# Side-chain replacements in a minibinder against an ArsR-type target

The target was an HTH arsR-type domain-containing protein from Bacillota.

Target sequence: MAEEIVTKLTADFFKTLSHPVRVGILRLLKDGERCVCEMIEELDIEQSNLSQHLGVMKKQGLIDSRKDGQKVMYRVIYPSVFDVVDAVEKTLSEQIAHSQSFLKFLK

Starting binder sequence: AWAEWQAAFEEFANADFEDDDYDAKSDALEVLQAAFNVYADEAARENGGYFSDEVEELIELEIGVEYSILAGLDFDEYLEEIRRFFQ

The two are predicted to dock like this:
């Protein structure tokens, strides 16, 4: 059924996001295109590690690249992905707030 | 770095993974990637900060392996191409 295919594609999408470096890449690209050198500096990671994560995200269709002179610029193809990240962060904030409210009753 | 990468590659390539065991494949791949990254980054530092064409090809092949694991696809062809670099 088409529902089962969409379920699998949705799970595959989340697998691509299920790495701290790849979440970090998305956060950096939220404000626009970035080159590899900028992302290395901001994420404090090695060049090969960043290249692997960018490659996986590109193969999954989440980001794209273009040459700008000597630099390769990366961008997010579907900005709606940021809504997904925001929803997860909102859920995490709610979970933390619930846990902190409970801890206050434990004097 | 080369010898450590080759050893990690052989351990990964010879491992018996069940077809649906994404977690086992992903965990094993992280070990291989760590060894490869040491080699690749050292090679780049010796080459003015740039990856050679050969290292670039290796990176693309390892991306292919990881993508295949994420998508539940066969990655043996990528492994055979990487193996040629040790020969």
């Amino acid at each position: 059924m088409a529902e089962e295919i969409v379920t699998k594609l949705t799970a595959d999408f989340f697998k691509t996001l299920s790495h701290p470096v790849r979440v970090g890449i998305l956060r950096l690209l939220k404000d626009g295109e970035r080159c590899v050198c900028e992302m290395i500096e901001e994420l404090d990671i090695e060049q090969s590690n960043l290249s692997q994560h960018l490659g996986v995200m590109k193969k999954q269709g989440l980001i794209d690249s273009r040459k700008d002179g000597q630099k390769v610029m990366y961008r997010v193809i579907y900005p709606s992905v940021f809504d997904v990240v925001d929803a997860v962060e909102k859920t995490l904030s709610e979970q933390i707030a619930h846990s902190q409210s409970f801890l206050k009753f434990l004097k | 770095a080369w010898a450590e990468w080759q050893a990690a590659f052989e351990e990964f390539a010879n491992a018996d993974f069940e077809d649906d065991d994404y977690d086992a494949k992903s965990d094993a791949l992280e070990v291989l990637q760590a060894a490869f990254n040491v080699y690749a980054d050292e090679a780049a530092r010796e080459n003015g900060g740039y990856f050679s064409d050969e290292v670039e090809e290796l990176i693309e092949l390892e991306i292919g392996v990881e993508y295949s694991i994420l998508a539940g696809l066969d990655f043996d062809e990528y492994l055979e191409e990487i193996r040629r670099f040790f020969q």

All structures and outcomes below were computed, with no affinity measurements behind them.

## 1. Asn37 to His

Changing binder Asn37 to His scored about level with the starting design, which remained the incumbent. From helix 2, asparagine had hydrogen-bonded to target Ser48 and Gln52. Histidine lost those bonds but rested against target Ser48, Asn49 and Gln52, while binder Glu62 gained a backbone hydrogen bond with that same glutamine. The new contacts may have offset the loss.

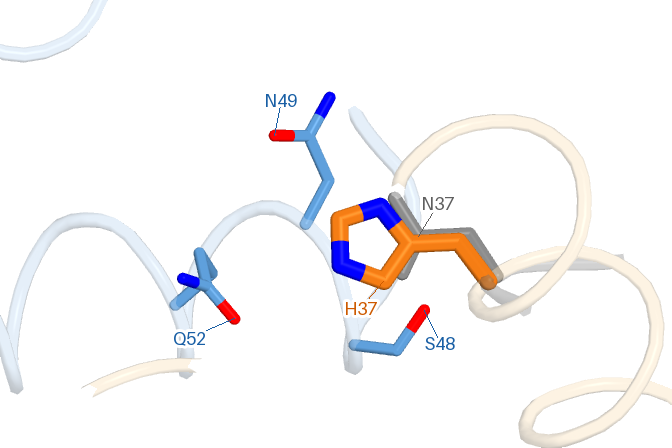
Binder Asn37 to His, with the old side chain in gray, the new one in orange and target Ser48, Asn49 and Gln52 in blue. Each close-up shows one of several predicted models, with close polar atoms joined by dashes; only those that persist from model to model count as bonds in the text.

## 2. Glu30 to Ala and Phe51 to Ser

Together, Glu30 to Ala and Phe51 to Ser were expected to reduce affinity. Binder Glu30, in helix 2, had only grazed target His19, whereas the loop residue Phe51 had lain against target Gln47 and Ser48. The variant could not be placed reliably on the target. Losing the aromatic ring seemed the likelier cause, though the pair did not separate the two effects.

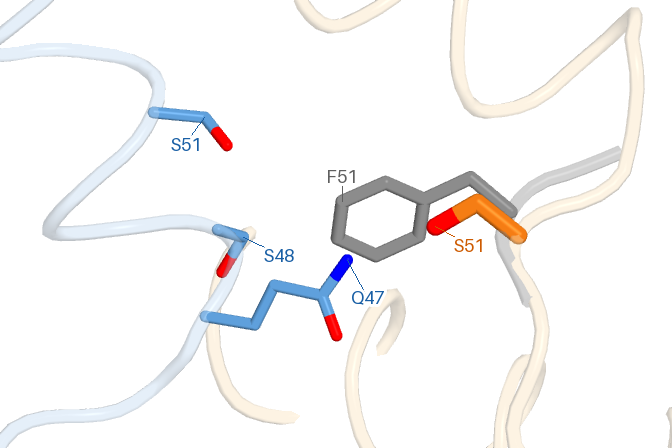
Binder Phe51 to Ser beside target Gln47, Ser48 and Ser51.

## 3. Asn37 to Gln

The Asn37 to Gln variant scored far below the incumbent and gave no trustworthy bound structure. Glutamine kept the amide but carried it one methylene farther out. The hydrogen bonds to target Ser48 and Gln52 probably depended on asparagine's shorter reach, so conserving the functional group was not enough.

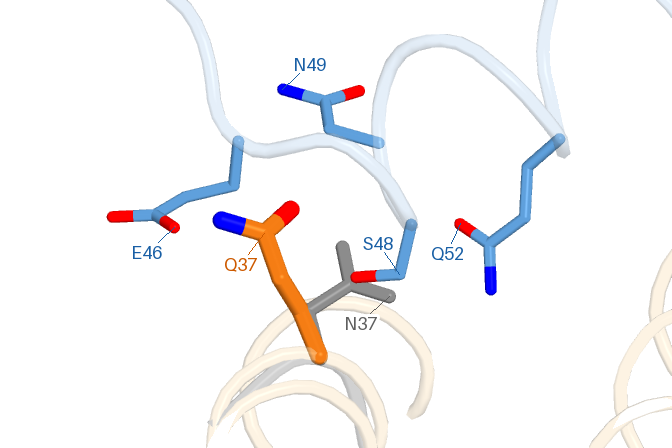
Binder Asn37 to Gln near target Glu46, Ser48, Asn49 and Gln52.

## 4. Phe51 to Gly

On its own, Phe51 to Gly was expected to reduce affinity sharply, and the binding arrangement became uncertain. Glycine left no side chain to cover target Gln47 and Ser48, and it may also have loosened the binder's loop. This single replacement supported the suspicion that Phe51 had mattered in variant 2.

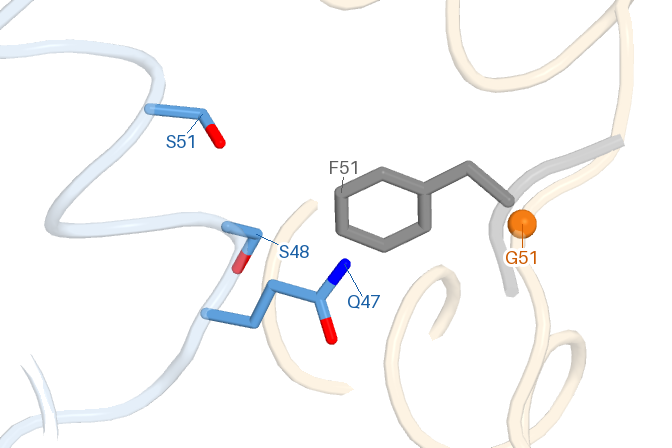
Binder Phe51 to Gly, laid onto the incumbent's pose, with target Gln47, Ser48 and Ser51.

## 5. Asn37 to Leu

With Asn37 to Leu, the design scored far below the incumbent. Leucine was close to asparagine in size but could not hydrogen-bond through its side chain to target Ser48 or Gln52, and no dependable complex emerged. Taken with histidine and glutamine, it suggested that this site needed both polarity and a suitable shape.

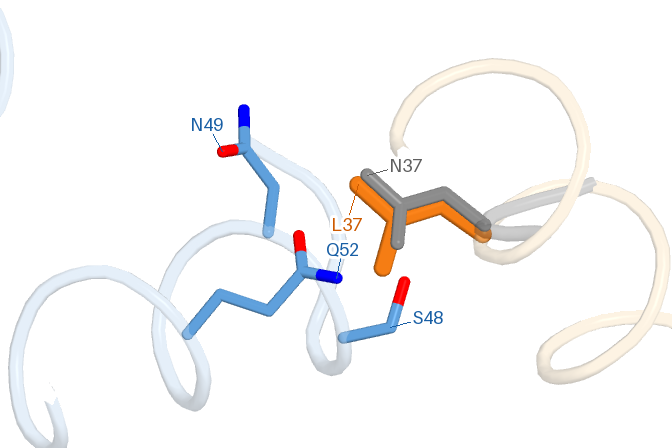
Binder Asn37 to Leu, overlaid on the incumbent's pose, with target Ser48, Asn49 and Gln52.

## 6. Gly49 to His

Gly49 to His left the expected affinity essentially unchanged, and the starting design stayed the incumbent. This binder loop position only brushed target Gln47 with either residue. There was apparently room for an imidazole ring, but little for it to engage.

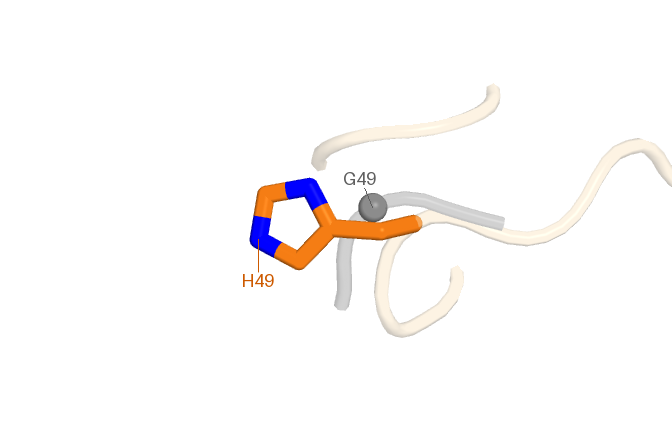
Binder Gly49 to His, with no target residue close enough to be drawn.

## 7. Ile63 to Val

Ile63 to Val scored above the starting design and became the incumbent. In helix 3, isoleucine had sat against target Gln52, Gly55, Val56 and Lys59. Valine kept all of these except Lys59, and binder Ile59 now met target Ser51. Trimming a carbon while keeping a branched, nonpolar side chain may have let the helix settle better over target Gly55, where the lack of a side chain allowed a close approach.

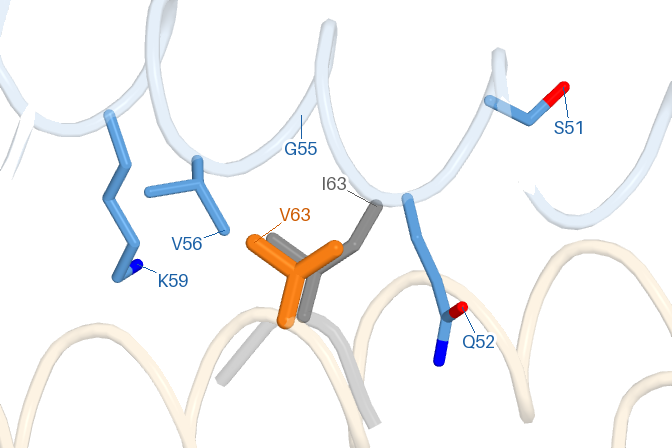
Binder Ile63 to Val among target Ser51, Gln52, Gly55, Val56 and Lys59.

## 8. Asp41 to Lys and Glu66 to Phe

Combining Asp41 to Lys with Glu66 to Phe was expected to reduce affinity greatly. Binder Asp41, in helix 2, had hydrogen-bonded to the backbone and side chain of target Ser48, despite the like charge of target Glu46 nearby. Binder Glu66, in helix 3, had formed a salt bridge with target Arg22 and leaned on Val56.

Lysine might have complemented Glu46, but it could not accept hydrogen bonds as aspartate did, and phenylalanine could not form the salt bridge. With no reliable complex to inspect, either loss or both could have been responsible.

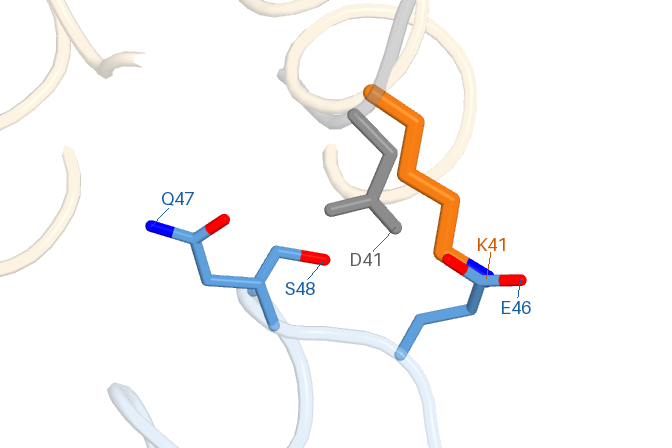
Binder Asp41 to Lys, placed on the incumbent's pose, with target Glu46, Gln47 and Ser48.

## 9. Asn37 to Arg and Phe51 to Tyr

The variant carrying Asn37 to Arg and Phe51 to Tyr scored far below the incumbent, and its position on the target was unresolved. Arginine put a long, charged side chain where a short amide had bonded to target Ser48 and Gln52. Tyrosine added a hydroxyl to the ring that had covered target Gln47 and Ser48. Earlier results at binder position 37 cast suspicion on arginine without clearing tyrosine.

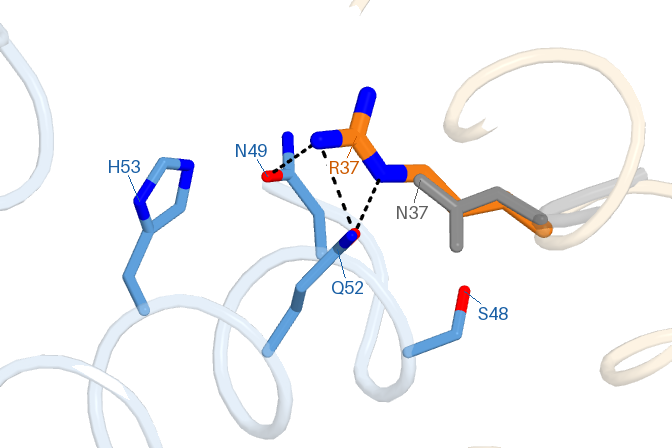
Binder Asn37 to Arg near target Ser48, Asn49, Gln52 and His53.

## 10. Glu62 to Met

Glu62 to Met was expected to enhance affinity greatly, and it joined Val63 in the incumbent. The helix 3 glutamate had hydrogen-bonded to target Gln52. Methionine hardly reached that residue, but binder Phe36 now packed against it. The benefit may therefore have been indirect: a flexible, nonpolar side chain could have avoided the cost of partly burying a charge and helped the aromatic ring sit against Gln52.

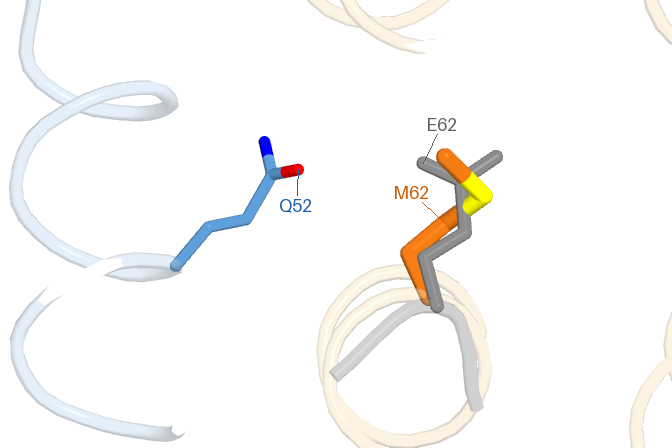
Binder Glu62 to Met beside target Gln52.

## 11. Ile59 to Arg

After Ile59 to Arg, the design scored far below the new incumbent. This helix 3 isoleucine had rested on target Ser51, and with arginine no convincing binding mode was found. A long, strongly hydrated side chain was probably a poor substitute for a compact hydrocarbon at that close contact.

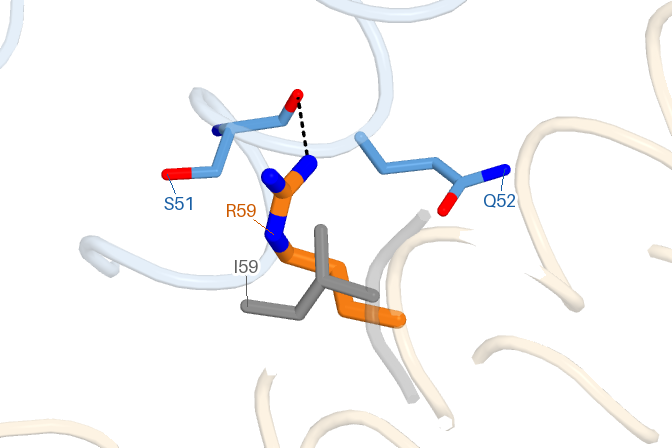
Binder Ile59 to Arg with target Ser51 and Gln52.

## 12. Asp41 to Leu and Ala71 to Asn

Pairing Asp41 to Leu with Ala71 to Asn was expected to reduce affinity severely, and the complex could not be modelled with confidence. Leucine removed the negative charge near target Glu46, but also the carboxylate that had bonded to target Ser48. Binder Ala71, in helix 3, had bonded to target Lys8 through its backbone, which asparagine could in principle still do. That made Asp41 to Leu the more plausible cause.

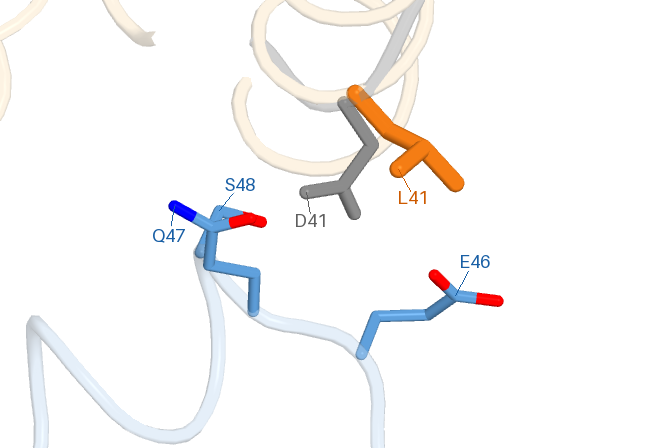
Binder Asp41 to Leu, superimposed on the incumbent's pose, with target Glu46, Gln47 and Ser48.

## 13. Tyr22 to Trp

Tyr22 to Trp scored about the same as the incumbent and was not kept. Either aromatic ring at this helix 2 position lay against target Lys15, while binder Ile59 lost touch with target Ser51 in the variant. The larger ring apparently brought no net advantage against the lysine's long side chain.

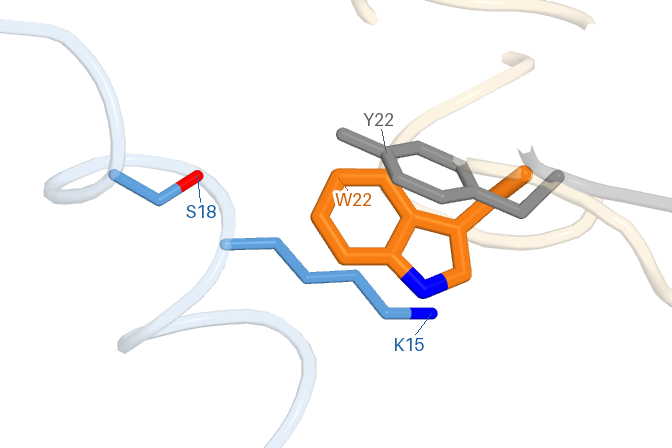
Binder Tyr22 to Trp next to target Lys15 and Ser18.

## 14. Ala40 to Leu

A large reduction in affinity was expected from Ala40 to Leu. The helix 2 alanine had only skimmed target Ser48, yet the leucine variant had no credible placement on the target. Binder Asn37 and Asp41 both bonded to that serine, so extra bulk between them may have held it out of reach. A light contact did not necessarily mean spare room.

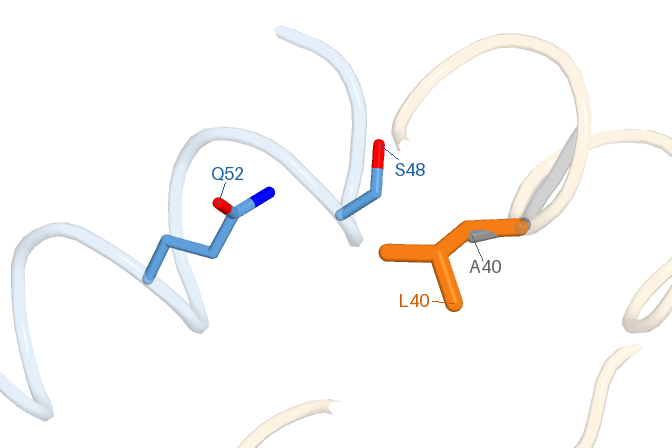
Binder Ala40 to Leu near target Ser48 and Gln52.

## 15. Phe36 to Ser

Phe36 to Ser scored below the incumbent. The helix 2 ring had pressed against target Gln52, whereas serine made no lasting target contact. Binder Asn37 also lost its usual hydrogen bonds to target Ser48 and Gln52, gaining a backbone bond with Ser48 instead. Target Gln52 picked up a backbone bond with binder Met62 and a hydrogen bond with binder Glu66. These apparently did not compensate, suggesting that the ring had helped organize the polar contacts around it.

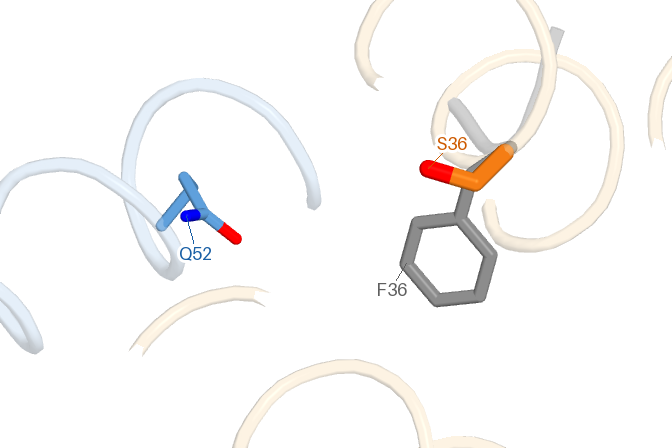
Binder Phe36 to Ser with target Gln52.

## 16. Asn37 to Arg and Phe51 to Tyr, with Met62 present

Asn37 to Arg and Phe51 to Tyr, now made in the incumbent containing Met62, again scored far below their parent. The hydrogen bonds to target Ser48 and Gln52 and the packing on target Gln47 and Ser48 were at stake as before, and no secure bound structure resulted. Whatever Met62 contributed, it did not make this pair tolerable.

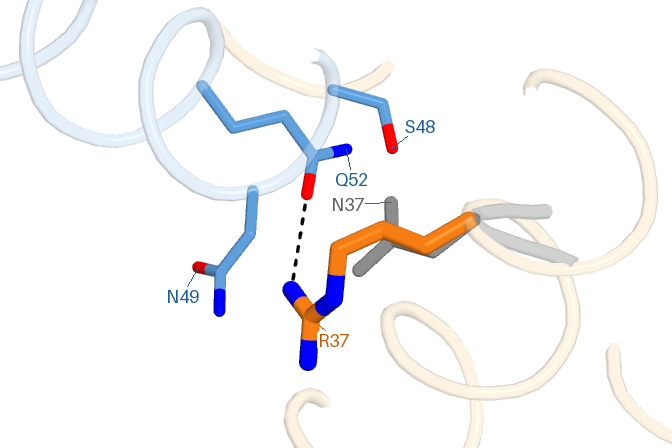
Binder Asn37 to Arg beside target Ser48, Asn49 and Gln52.

## 17. Val63 to Tyr

Changing Val63 to Tyr was expected to reduce affinity steeply and left the binding geometry undetermined. Valine had fitted against target Gln52, Gly55 and Val56, where a bulky phenol ring probably kept the helices apart. The order at this position, valine above isoleucine and far above tyrosine, was consistent with a tight space.

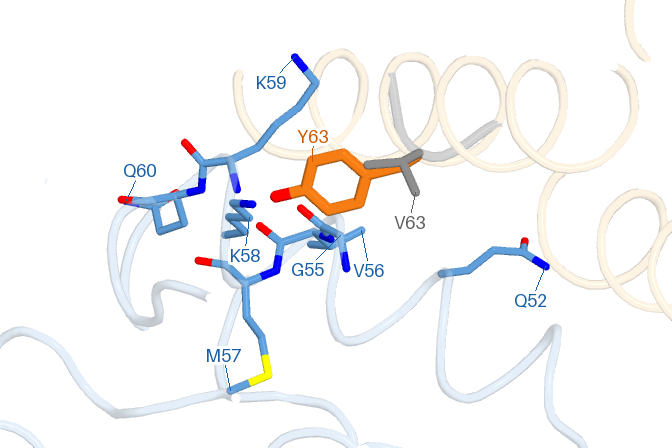
Binder Val63 to Tyr, laid onto the incumbent's pose, with target residues including Gln52, Gly55, Val56 and Lys59.

## 18. Leu70 to Ile and Ala71 to Asn

Leu70 to Ile with Ala71 to Asn scored above the incumbent, and both helix 3 replacements were carried forward. Isoleucine lay against target Lys15 as leucine had. Asparagine kept the backbone hydrogen bond to target Lys8 and added a bond to target Gln60. That new polar contact was an appealing explanation, although isoleucine's different branching could also have contributed. The result strengthened the case against Asp41 to Leu in variant 12.

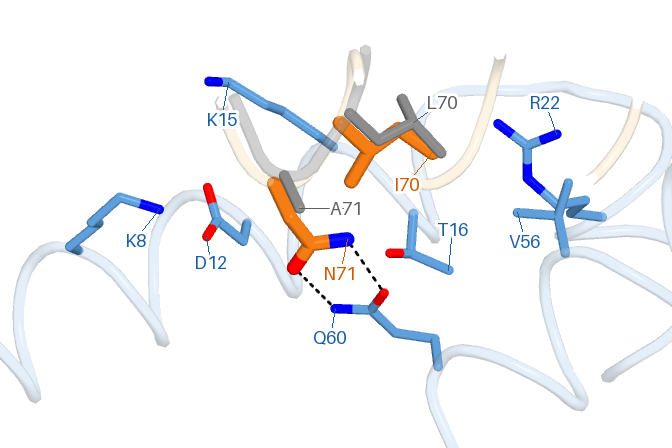
Binder Leu70 to Ile and Ala71 to Asn, with target residues including Lys8, Asp12, Lys15 and Gln60.

## 19. Phe36 to Asn and Met62 to Gln

With Phe36 to Asn and Met62 to Gln, the variant scored far below the incumbent, and neither replacement was kept. Asparagine only grazed target Gln52 where the ring had packed, and glutamine touched it as lightly as methionine had. New contacts formed between binder Gln33 and target Gln52, binder Asn37 and target Ser48, and binder Val63 and target Lys59. They apparently could not make up for turning two nonpolar side chains into amides, though the share of each replacement was unknown.

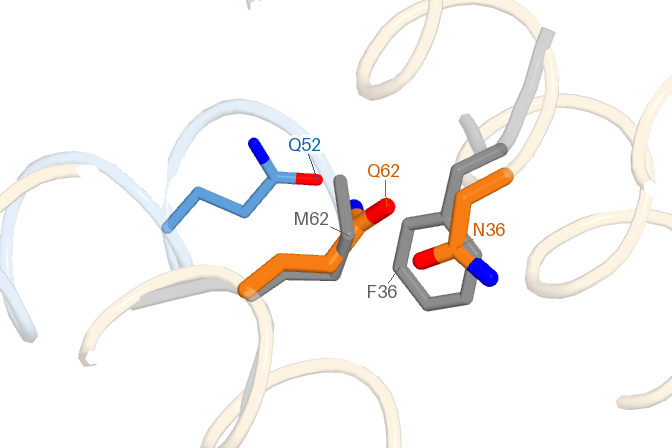
Binder Phe36 to Asn and Met62 to Gln around target Gln52.

## The best design and what the predictions favored

Variant 18 was the best overall and scored far above the start. It carried Glu62 to Met, Ile63 to Val, Leu70 to Ile and Ala71 to Asn.

Final binder sequence: AWAEWQAAFEEFANADFEDDDYDAKSDALEVLQAAFNVYADEAARENGGYFSDEVEELIELMVGVEYSIINGLDFDEYLEEIRRFFQ

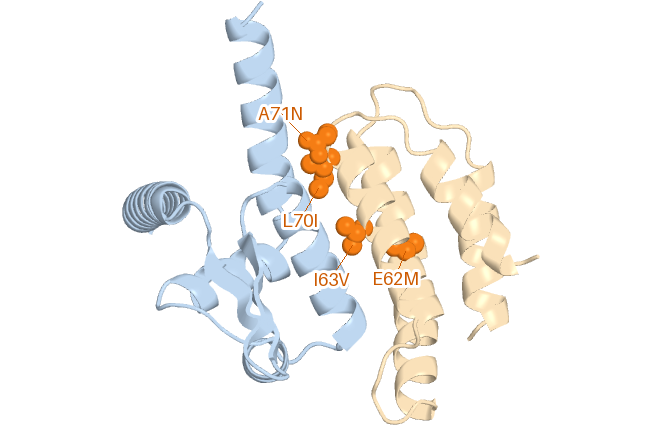
The whole final complex, with the target in pale blue, the binder in pale orange and side chains that differ from the start as orange spheres.

Around target Ser48, the predictions favored short hydrogen-bonding side chains, Asn37 and Asp41, with a small Ala40 between them and the Phe51 ring covering target Gln47 and Ser48. Histidine was the only tolerated alternative tried at binder position 37. Along target Ser51 to Val56, they favored nonpolar partners despite the partly polar surface: aromatic Phe36, branched Ile59, methionine over glutamate at 62, and compact Val63.

Elsewhere, the favored design paired binder Glu66 with target Arg22, set an aromatic residue at 22 and an aliphatic one at 70 against target Lys15, and used Asn71 to reach target Lys8 and Gln60. Binder Tyr67 rested on target Lys59 and Gln60 but was never varied.

The predictions argued against added bulk at binder positions 40 and 63, arginine at 59, glutamine or leucine at 37, and loss of the rings at 36 and 51. They also favored leaving Asp41 and Glu66 intact, although that evidence came only from paired replacements.